Scientist: The target is the C-terminal KH-domain-like domain of the bacterial GTPase Der.

Target sequence: MDTSPLNDLVERSVRKNPMARFQNRSMSISYATQTGIKPPTFIFFVPHAKGVHFSYERYLMNAIRSEFGFDKVPIKLIFRKKR

Starting minibinder: PEKAIKKFVKEMEKEAVKMAKKNGILEPEAVAEAHVNEVEDFVETQPNLKLEDVIKEIEKEADVFKYAGMPPKDKDKLMKKLKKLAKKFVKEVQ

Backbone model:
Amino acid sequence: MDTSPLNDLVERSVRKNPMARFQNRSMSISYATQTGIKPPTFIFFVPHAKGVHFSYERYLMNAIRSEFGFDKVPIKLIFRKKR
Amino acid sequence: PEKAIKKFVKEMEKEAVKMAKKNGILEPEAVAEAHVNEVEDFVETQPNLKLEDVIKEIEKEADVFKYAGMPPKDKDKLMKKLKKLAKKFVKEVQ
């Protein structure tokens, strides 16, 4: 599946609202992809999964709903360590 | 010990990708990577690695397979395979 629109959205979103540092280390999203459809599920690869605040997860969720039209359905976001 | 970790990680990823592909999962390599990377990070940072702790970590991070649509029966089969690999790995590094 082509993930280019999702990653473009993520790049714009992070640029607009940079991620908070975690234990004095910078946070970014290296890569994002959709891995499930019932419900729509997205994996985000980050330096530190524990460093993603709930408020930032909510921010990304709202961006995804707005861009791709998931307004009225549950969606799942999963954050995992990138090698 | 670094070679043992890399072998363990590669074997886990191979089994996870195989099971994900069998189940028609959308992004089998990404789902496998999401699981394996957390387990790798865990084993790399433990000073006194115990089998029970590796197994706990493997199970803790396995929700990624559930949300990718892996049936519970096949997820359980995968967990059994990964636990077997974990046992082999822990013996190798003791």

Colleague: All structures and binding effects here are model predictions, so experiments might show something different.

Scientist: What happens in the first step, with Val9→Ala and Glu27→Asp in the binder?

Colleague: The design is superior by the score and becomes the template, which later steps build on. Position 9, in helix 1, has no lasting target contact with either residue. In the loop, Glu27 rests against target Thr33 and Thr35, whereas Asp27 stays against Thr33 and hydrogen-bonds to it and to target Tyr31. Binder Tyr67 also gains contact with target Thr41. The shorter acid probably suits those hydroxyl groups, though the substitutions aren't tested separately.

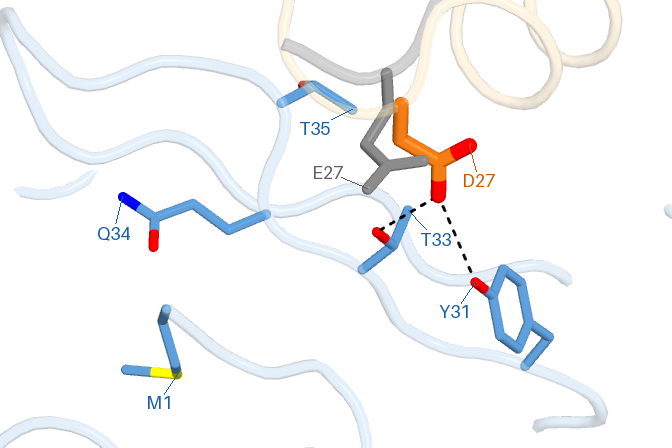
Glu27→Asp near target Tyr31, Thr33 and Thr35, with the old side chain gray, the new one orange and target residues blue. Throughout, dashed lines are the polar contacts of just the one model drawn; some don't hold up in repeat predictions, and the text doesn't count them.

Scientist: How about Asp27→Ala with Glu38→Asp?

Colleague: That is far inferior by the score, with no reliable binding arrangement predicted. Alanine cannot make Asp27's side-chain hydrogen bonds. In helix 2, Glu38 lies along target Arg80 and hydrogen-bonds to the backbone of target Lys81, which a shorter acid may not reach. Either loss could be responsible.

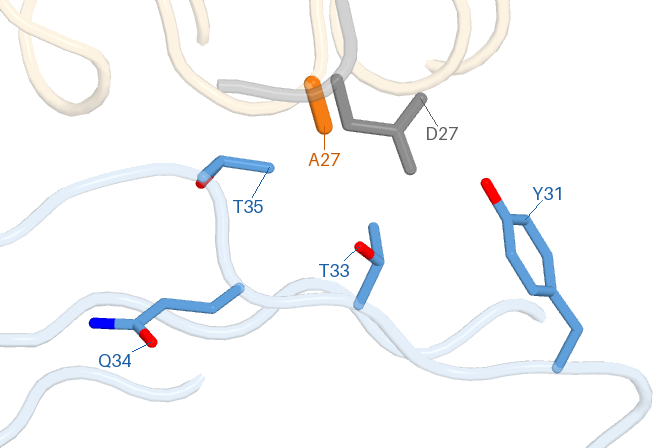
Asp27→Ala near target Tyr31 and Thr33.

Scientist: And Leu26→Arg with Glu40→Gly?

Colleague: The result is inferior by the score. Leu26, in the loop, sits against target Gln34 and Thr35. Arginine keeps the Thr35 contact and hydrogen-bonds to the backbone of target Met1 and Gln34. Position 40 only grazes target Arg83 before and after. The contacts don't explain the drop, though glycine may destabilize helix 2.

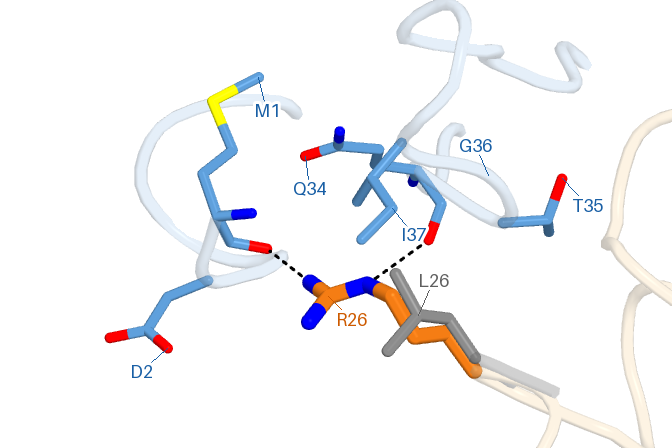
Leu26→Arg near target Met1, Gln34 and Thr35.

Scientist: What do Ala30→Leu and Ala34→Ser do?

Colleague: They leave the design far inferior by the score, and its placement becomes uncertain. Both alanines are in helix 2 and touch target Phe45. Ala34 also meets target Ile43 and Arg80, with a backbone hydrogen bond to the latter. Leucine may crowd this close fit, while serine brings a polar group to a largely nonpolar patch.

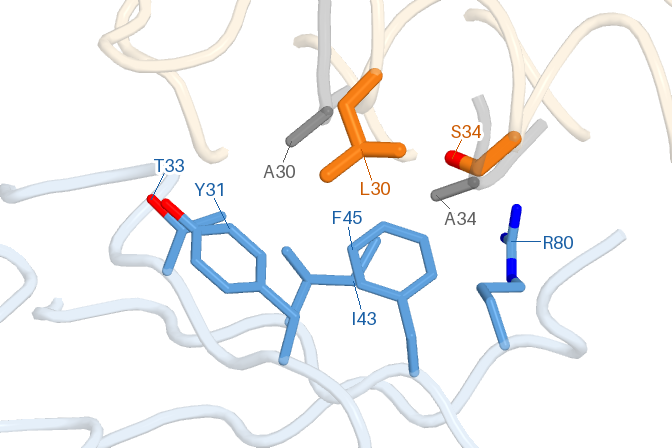
Ala30→Leu and Ala34→Ser near target Ile43, Phe45 and Arg80.

Scientist: Suppose we take Leu26→Lys with Ala30→Phe?

Colleague: By the score it is far inferior, and no convincing complex emerges. Lysine puts a charge where leucine meets target Gln34 and Thr35. A ring at position 30 could in principle stack with target Phe45, but a space that fits a methyl group may be too small for it.

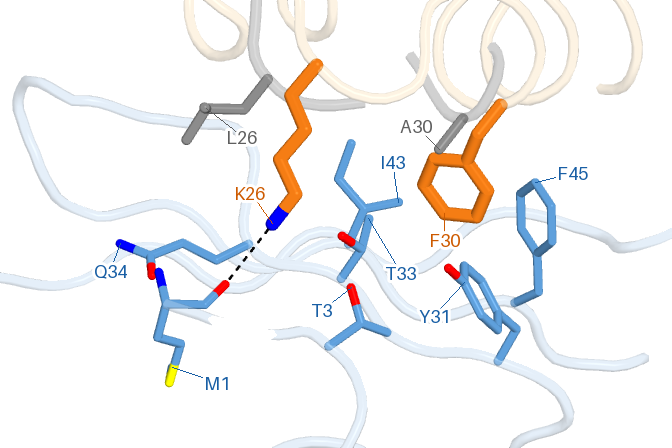
Leu26→Lys and Ala30→Phe near target Gln34, Thr33 and Phe45.

Scientist: What about Ala30→Val with Ala34→Ser?

Colleague: This pair is also far inferior by the score, without a dependable docking position. Valine is smaller than leucine, but its branch lies next to the backbone, which is awkward in a helix and perhaps against target Phe45. Since Ser34 accompanies both Leu30 and Val30, it could account for both results.

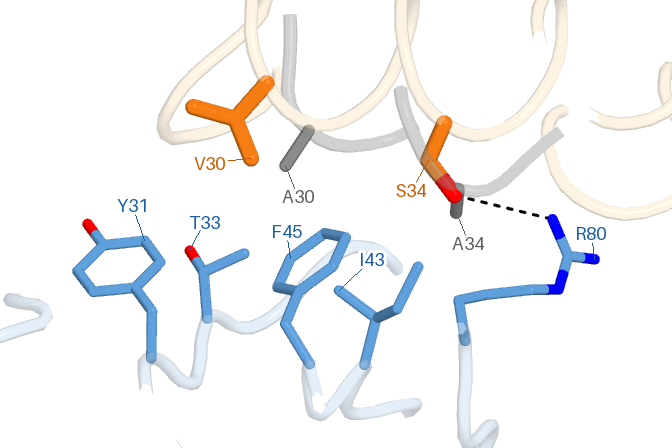
Ala30→Val and Ala34→Ser near target Ile43 and Phe45.

Scientist: How does Leu26→Lys fare with Ala34→Gly?

Colleague: It comes out far inferior by the score. Lys26 trades leucine's contacts for hydrogen bonds involving the backbone, with target Met1 and Thr35. Gly34 only brushes target Phe45 and Arg80, losing the Ile43 contact and the backbone bond. Binder Glu40 gains contact with target Arg83, and binder Val64 replaces Tyr67 against target Ile78. Alanine's methyl group plausibly fills a needed space and steadies the helix, although lysine may share the blame.

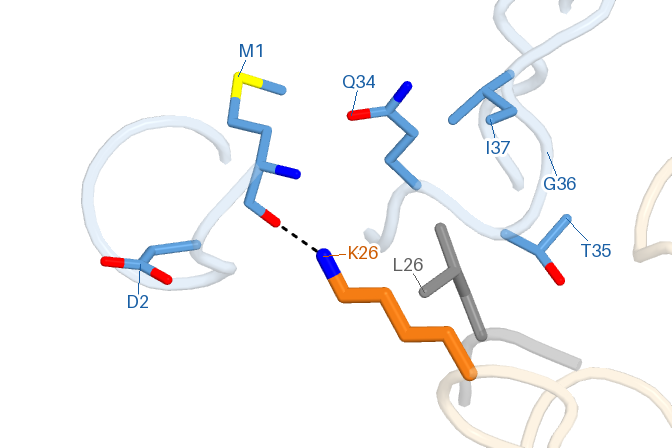
Leu26→Lys near target Met1, Gln34 and Thr35.

Scientist: And Glu38→Pro together with Ala68→Met?

Colleague: Far inferior by the score, and the model cannot place the binder with confidence. Proline removes the acid that reaches target Lys81's backbone and tends to disrupt helices. Ala68, in helix 3, lies against target Thr35, where methionine may be too bulky.

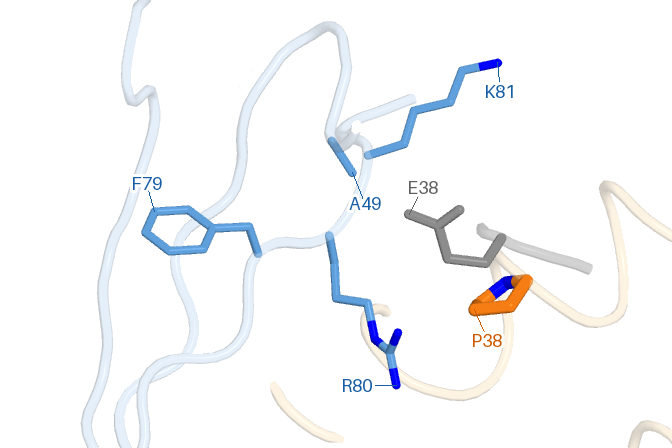
Glu38→Pro near target Arg80 and Lys81.

Scientist: What comes of Glu33→Pro and Asp41→Asn?

Colleague: The design is far inferior by the score, with its binding geometry unresolved. Glu33 leans on target Phe45 and forms a salt bridge with target Lys82. Proline removes that charge and may bend helix 2. Further along that helix, Asn41 takes away a negative charge beside target Lys81, which could also matter.

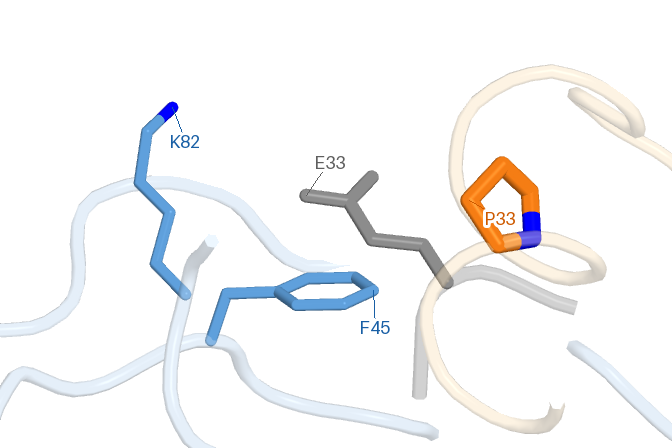
Glu33→Pro near target Phe45 and Lys82.

Scientist: How about Leu26→Met with Glu40→Tyr?

Colleague: That step is inferior by the score. Methionine keeps leucine's contacts with target Gln34 and Thr35, and tyrosine settles against target Arg83, which Glu40 scarcely reaches. However, binder Asn37 stops resting against target Lys81, and binder Tyr67 loses target Thr41. Those losses, or the missing acid near Arg83, may outweigh the gain.

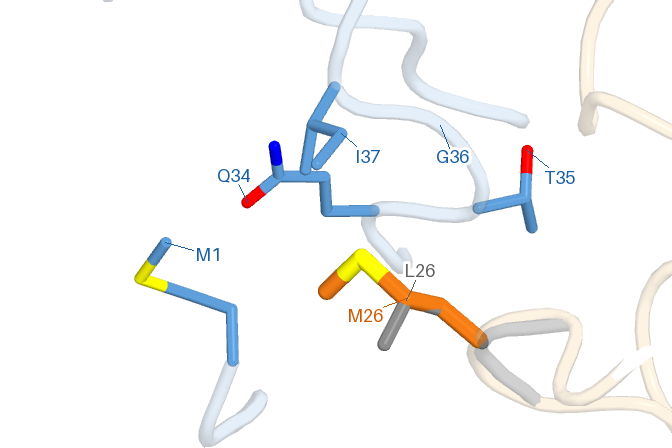
Leu26→Met near target Gln34 and Thr35.

Scientist: What about Glu61→Asn and Ala68→Ser, both in helix 3?

Colleague: Together they are superior by the score, and both enter the template. Asn61 gives up the salt bridge to target Arg80 but keeps the backbone hydrogen bond. Ser68 stays against target Thr35 and adds a hydrogen bond to it. Binder Val64 gains contact with target Ile78, and binder Tyr67 forms a backbone hydrogen bond with target Thr41. A small hydroxyl seems to suit Thr35 and may help seat the helix, but neither substitution can take sole credit.

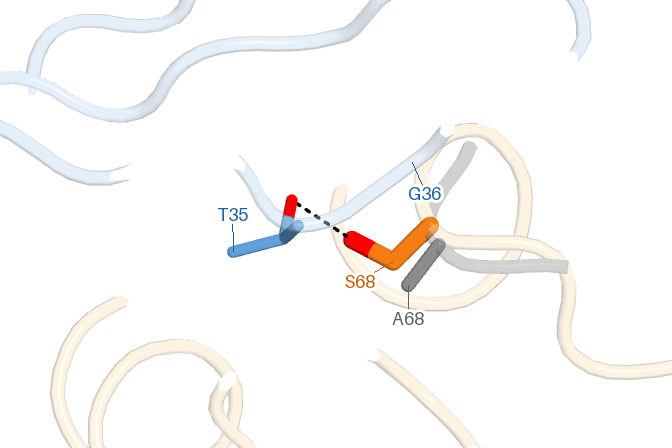
Ala68→Ser near target Thr35 and Gly36.

Scientist: And Lys10→Asp with Gln94→Asn?

Colleague: The design is level with the template by the score, so neither is kept. Position 10 in helix 1 and position 94 at the binder's end make no persistent target contact before or after, which probably explains the indifference.

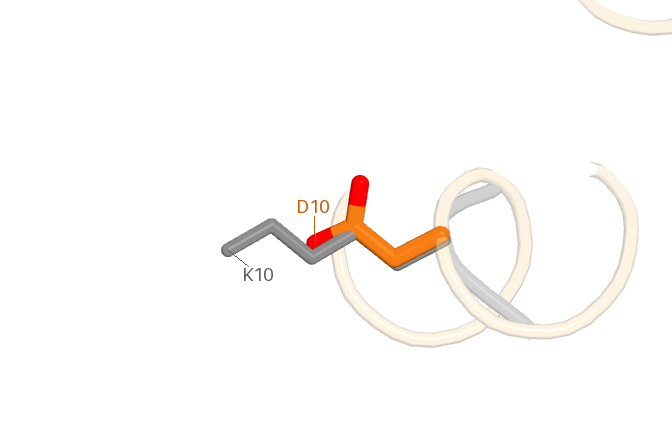
Lys10→Asp, with no target residue close enough to be drawn.

Scientist: What follows from Ile25→Leu and Asn37→Gly?

Colleague: A far inferior design, by the score. Asn37, in helix 2, lies against target Lys81 and Arg83, hydrogen-bonding to Arg83 and to the backbone of Lys81. Glycine retains only a faint touch on Arg83. In the loop, Leu25 loses isoleucine's marginal contact with target Thr35, while binder Leu26 gains target Gly36. Binder Asn61 also loses its backbone bond to target Arg80.

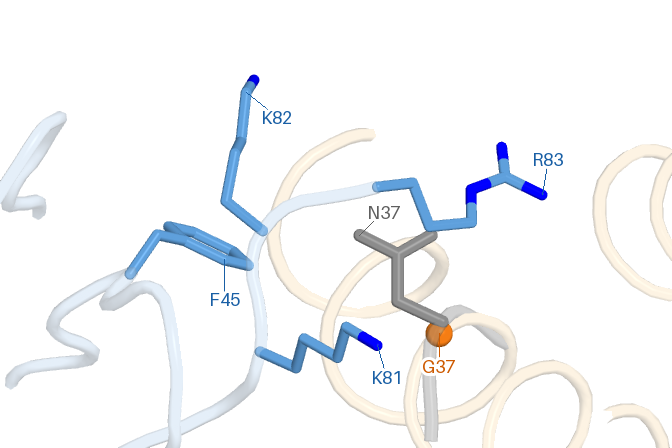
Asn37→Gly near target Lys81 and Arg83.

Scientist: And if Asn37→Gly comes with Lys87→Glu?

Colleague: Then it is inferior by the score, though less severely. Position 87, in helix 4, stays clear of the target. Asn37's hydrogen bonds and Asn61's backbone bond vanish again, while binder Glu33 gains contact with target Arg83. The shared losses suggest that asparagine's amide helps anchor this region, and the accompanying substitutions apparently influence the size of the drop.

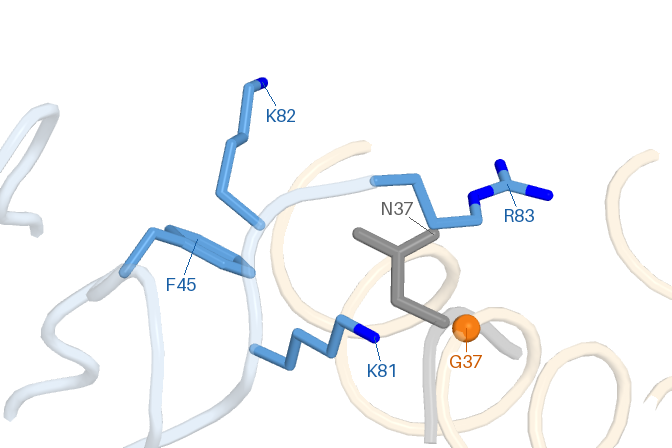
Asn37→Gly near target Lys81, Lys82 and Arg83.

Scientist: What do Leu26→Asn and Asp63→Glu give?

Colleague: They roughly tie by the score, so the template stays. Asn26 exchanges leucine's nonpolar contacts for a hydrogen bond to target Gln34's backbone. Position 63, in helix 3, forms a salt bridge with target Arg80 as either acid, and binder Tyr67 gains contact with target Pro39. Position 26 therefore doesn't seem to require a hydrophobic residue.

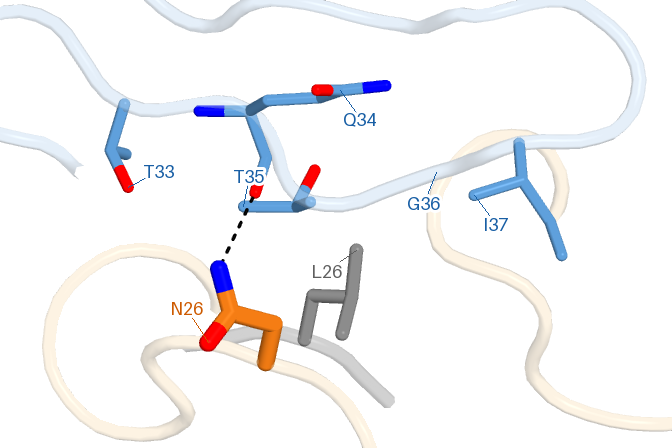
Leu26→Asn near target Gln34 and Thr35.

Scientist: How does the design respond to Leu26→Phe and Glu38→Gln?

Colleague: It is far inferior by the score, and no trustworthy bound structure is predicted. Phenylalanine may fit poorly against target Gln34 and Thr35. Glutamine keeps glutamate's length but lacks its charge, next to the positive target residues Arg80 and Lys81. The pairing leaves the cause open.

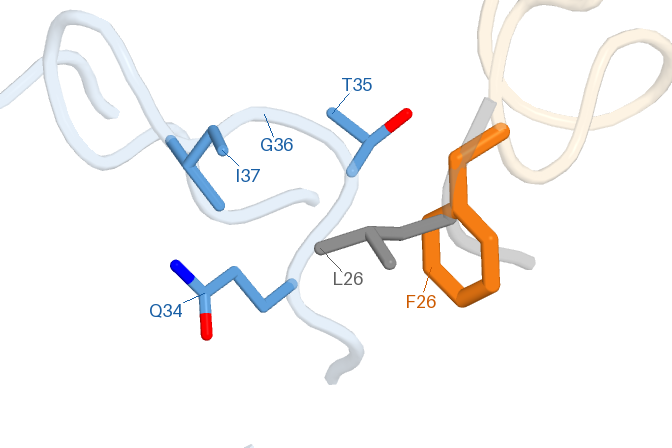
Leu26→Phe near target Gln34 and Thr35.

Scientist: What about Lys10→Asp with Lys75→Glu?

Colleague: By the score, essentially nothing changes, and the template is retained. Neither position 10 nor position 75, in helix 4, holds a target contact with either residue. Extra negative charge away from the interface appears to offer no advantage.

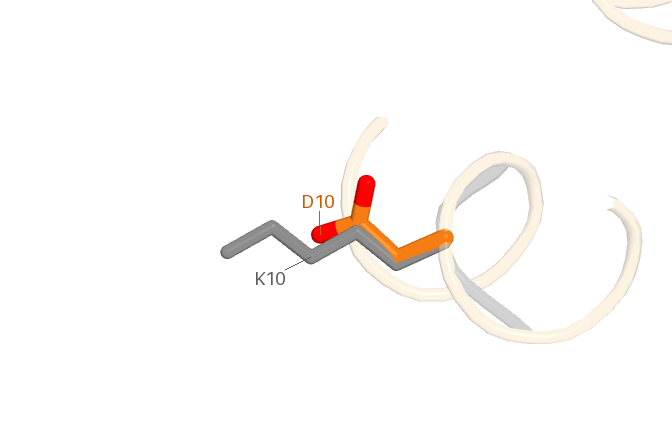
Lys10→Asp, shown without target residues because none is near enough.

Scientist: And Asn61→Asp with Ser68→Asp?

Colleague: That version is far inferior by the score, with the binder's location in doubt. Asn61 makes a backbone bond to target Arg80, and Ser68 hydrogen-bonds to target Thr35. The earlier template accommodates an acid at 61, so I suspect position 68, where aspartate would press a larger, charged group against Thr35. That remains an inference.

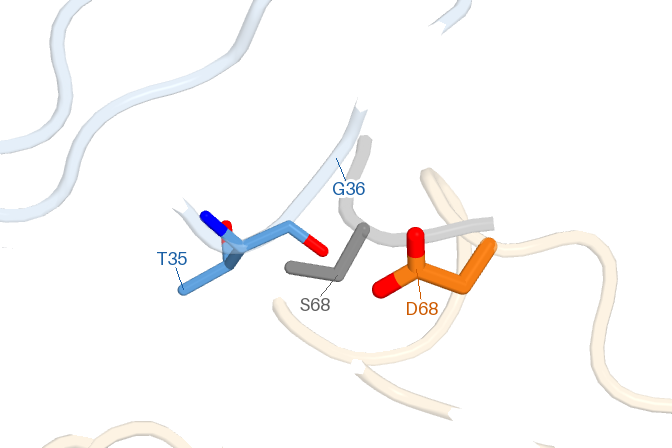
Ser68→Asp near target Thr35 and Gly36.

Scientist: What happens with Glu38→Asp and Tyr67→Phe?

Colleague: The score rates it far inferior. Phe67, in helix 3, preserves tyrosine's backbone bond to target Thr41 and its contacts with target Lys76 and Ile78. Asp38 forms a salt bridge with target Arg80 but loses the hydrogen bond to target Lys81's backbone, and binder Ala34 and Asn61 lose their backbone bonds to Arg80. This points toward the shorter acid, consistent with its earlier showing, though a role for tyrosine's hydroxyl isn't excluded.

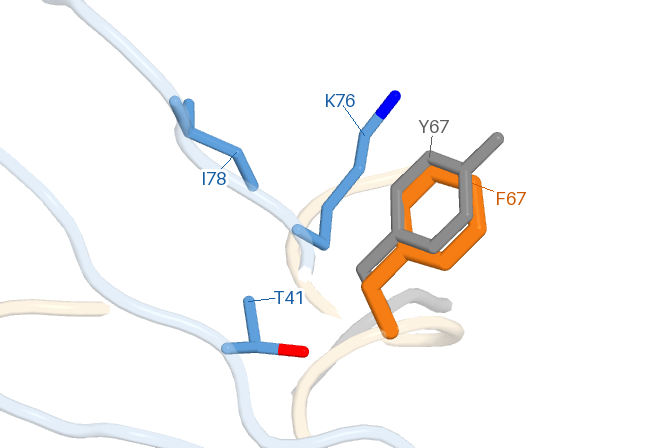
Tyr67→Phe near target Thr41, Lys76 and Ile78.

Scientist: Which design is best overall?

Colleague: The template carrying Val9→Ala, Glu27→Asp, Glu61→Asn and Ala68→Ser. It is far superior to the start by the score, and its interface is predicted with confidence.

Final sequence: PEKAIKKFAKEMEKEAVKMAKKNGILDPEAVAEAHVNEVEDFVETQPNLKLEDVIKEIEKNADVFKYSGMPPKDKDKLMKKLKKLAKKFVKEVQ

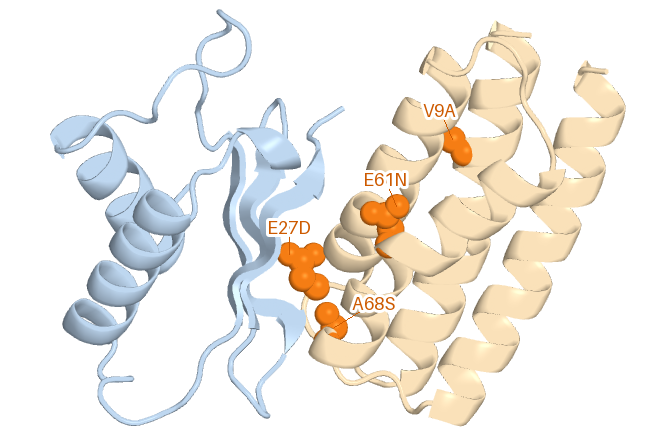
The whole final complex, with the target pale blue, the binder pale orange and side chains that differ from the start as orange spheres.

Scientist: So what does this target want from a binder?

Colleague: The predictions favor a helix lying close against the target's strands, with small nonpolar alanines at binder positions 30 and 34 by target Phe45 and Ile43. Binder Val64 and the aromatic Tyr67 extend that coverage to target Ile78 and Lys76, while binder Leu26 and Val31 meet target Thr35. Short polar side chains suit the nearby hydroxyls, with binder Asp27 at target Tyr31 and Thr33, and binder Ser68 at target Thr35.

Along the target's basic stretch from Arg80 to Arg83, the models favor an amide at binder position 37 and a full-length glutamate at 38, each hydrogen-bonded to target Lys81's backbone. Binder Glu13, Glu40, Asp41 and Asp63 supply salt bridges around them, although the one from position 61 appears dispensable.

With the caveat that substitutions always come in pairs, the predictions argue against bulk at binder position 30, serine or glycine at 34, bulk or charge at 68, and shortening or neutralizing Glu38. They also disfavor glycine or proline along the contacting part of helix 2. Asparagine seems tolerated at 26, but no design with a long or aromatic replacement there matches the template.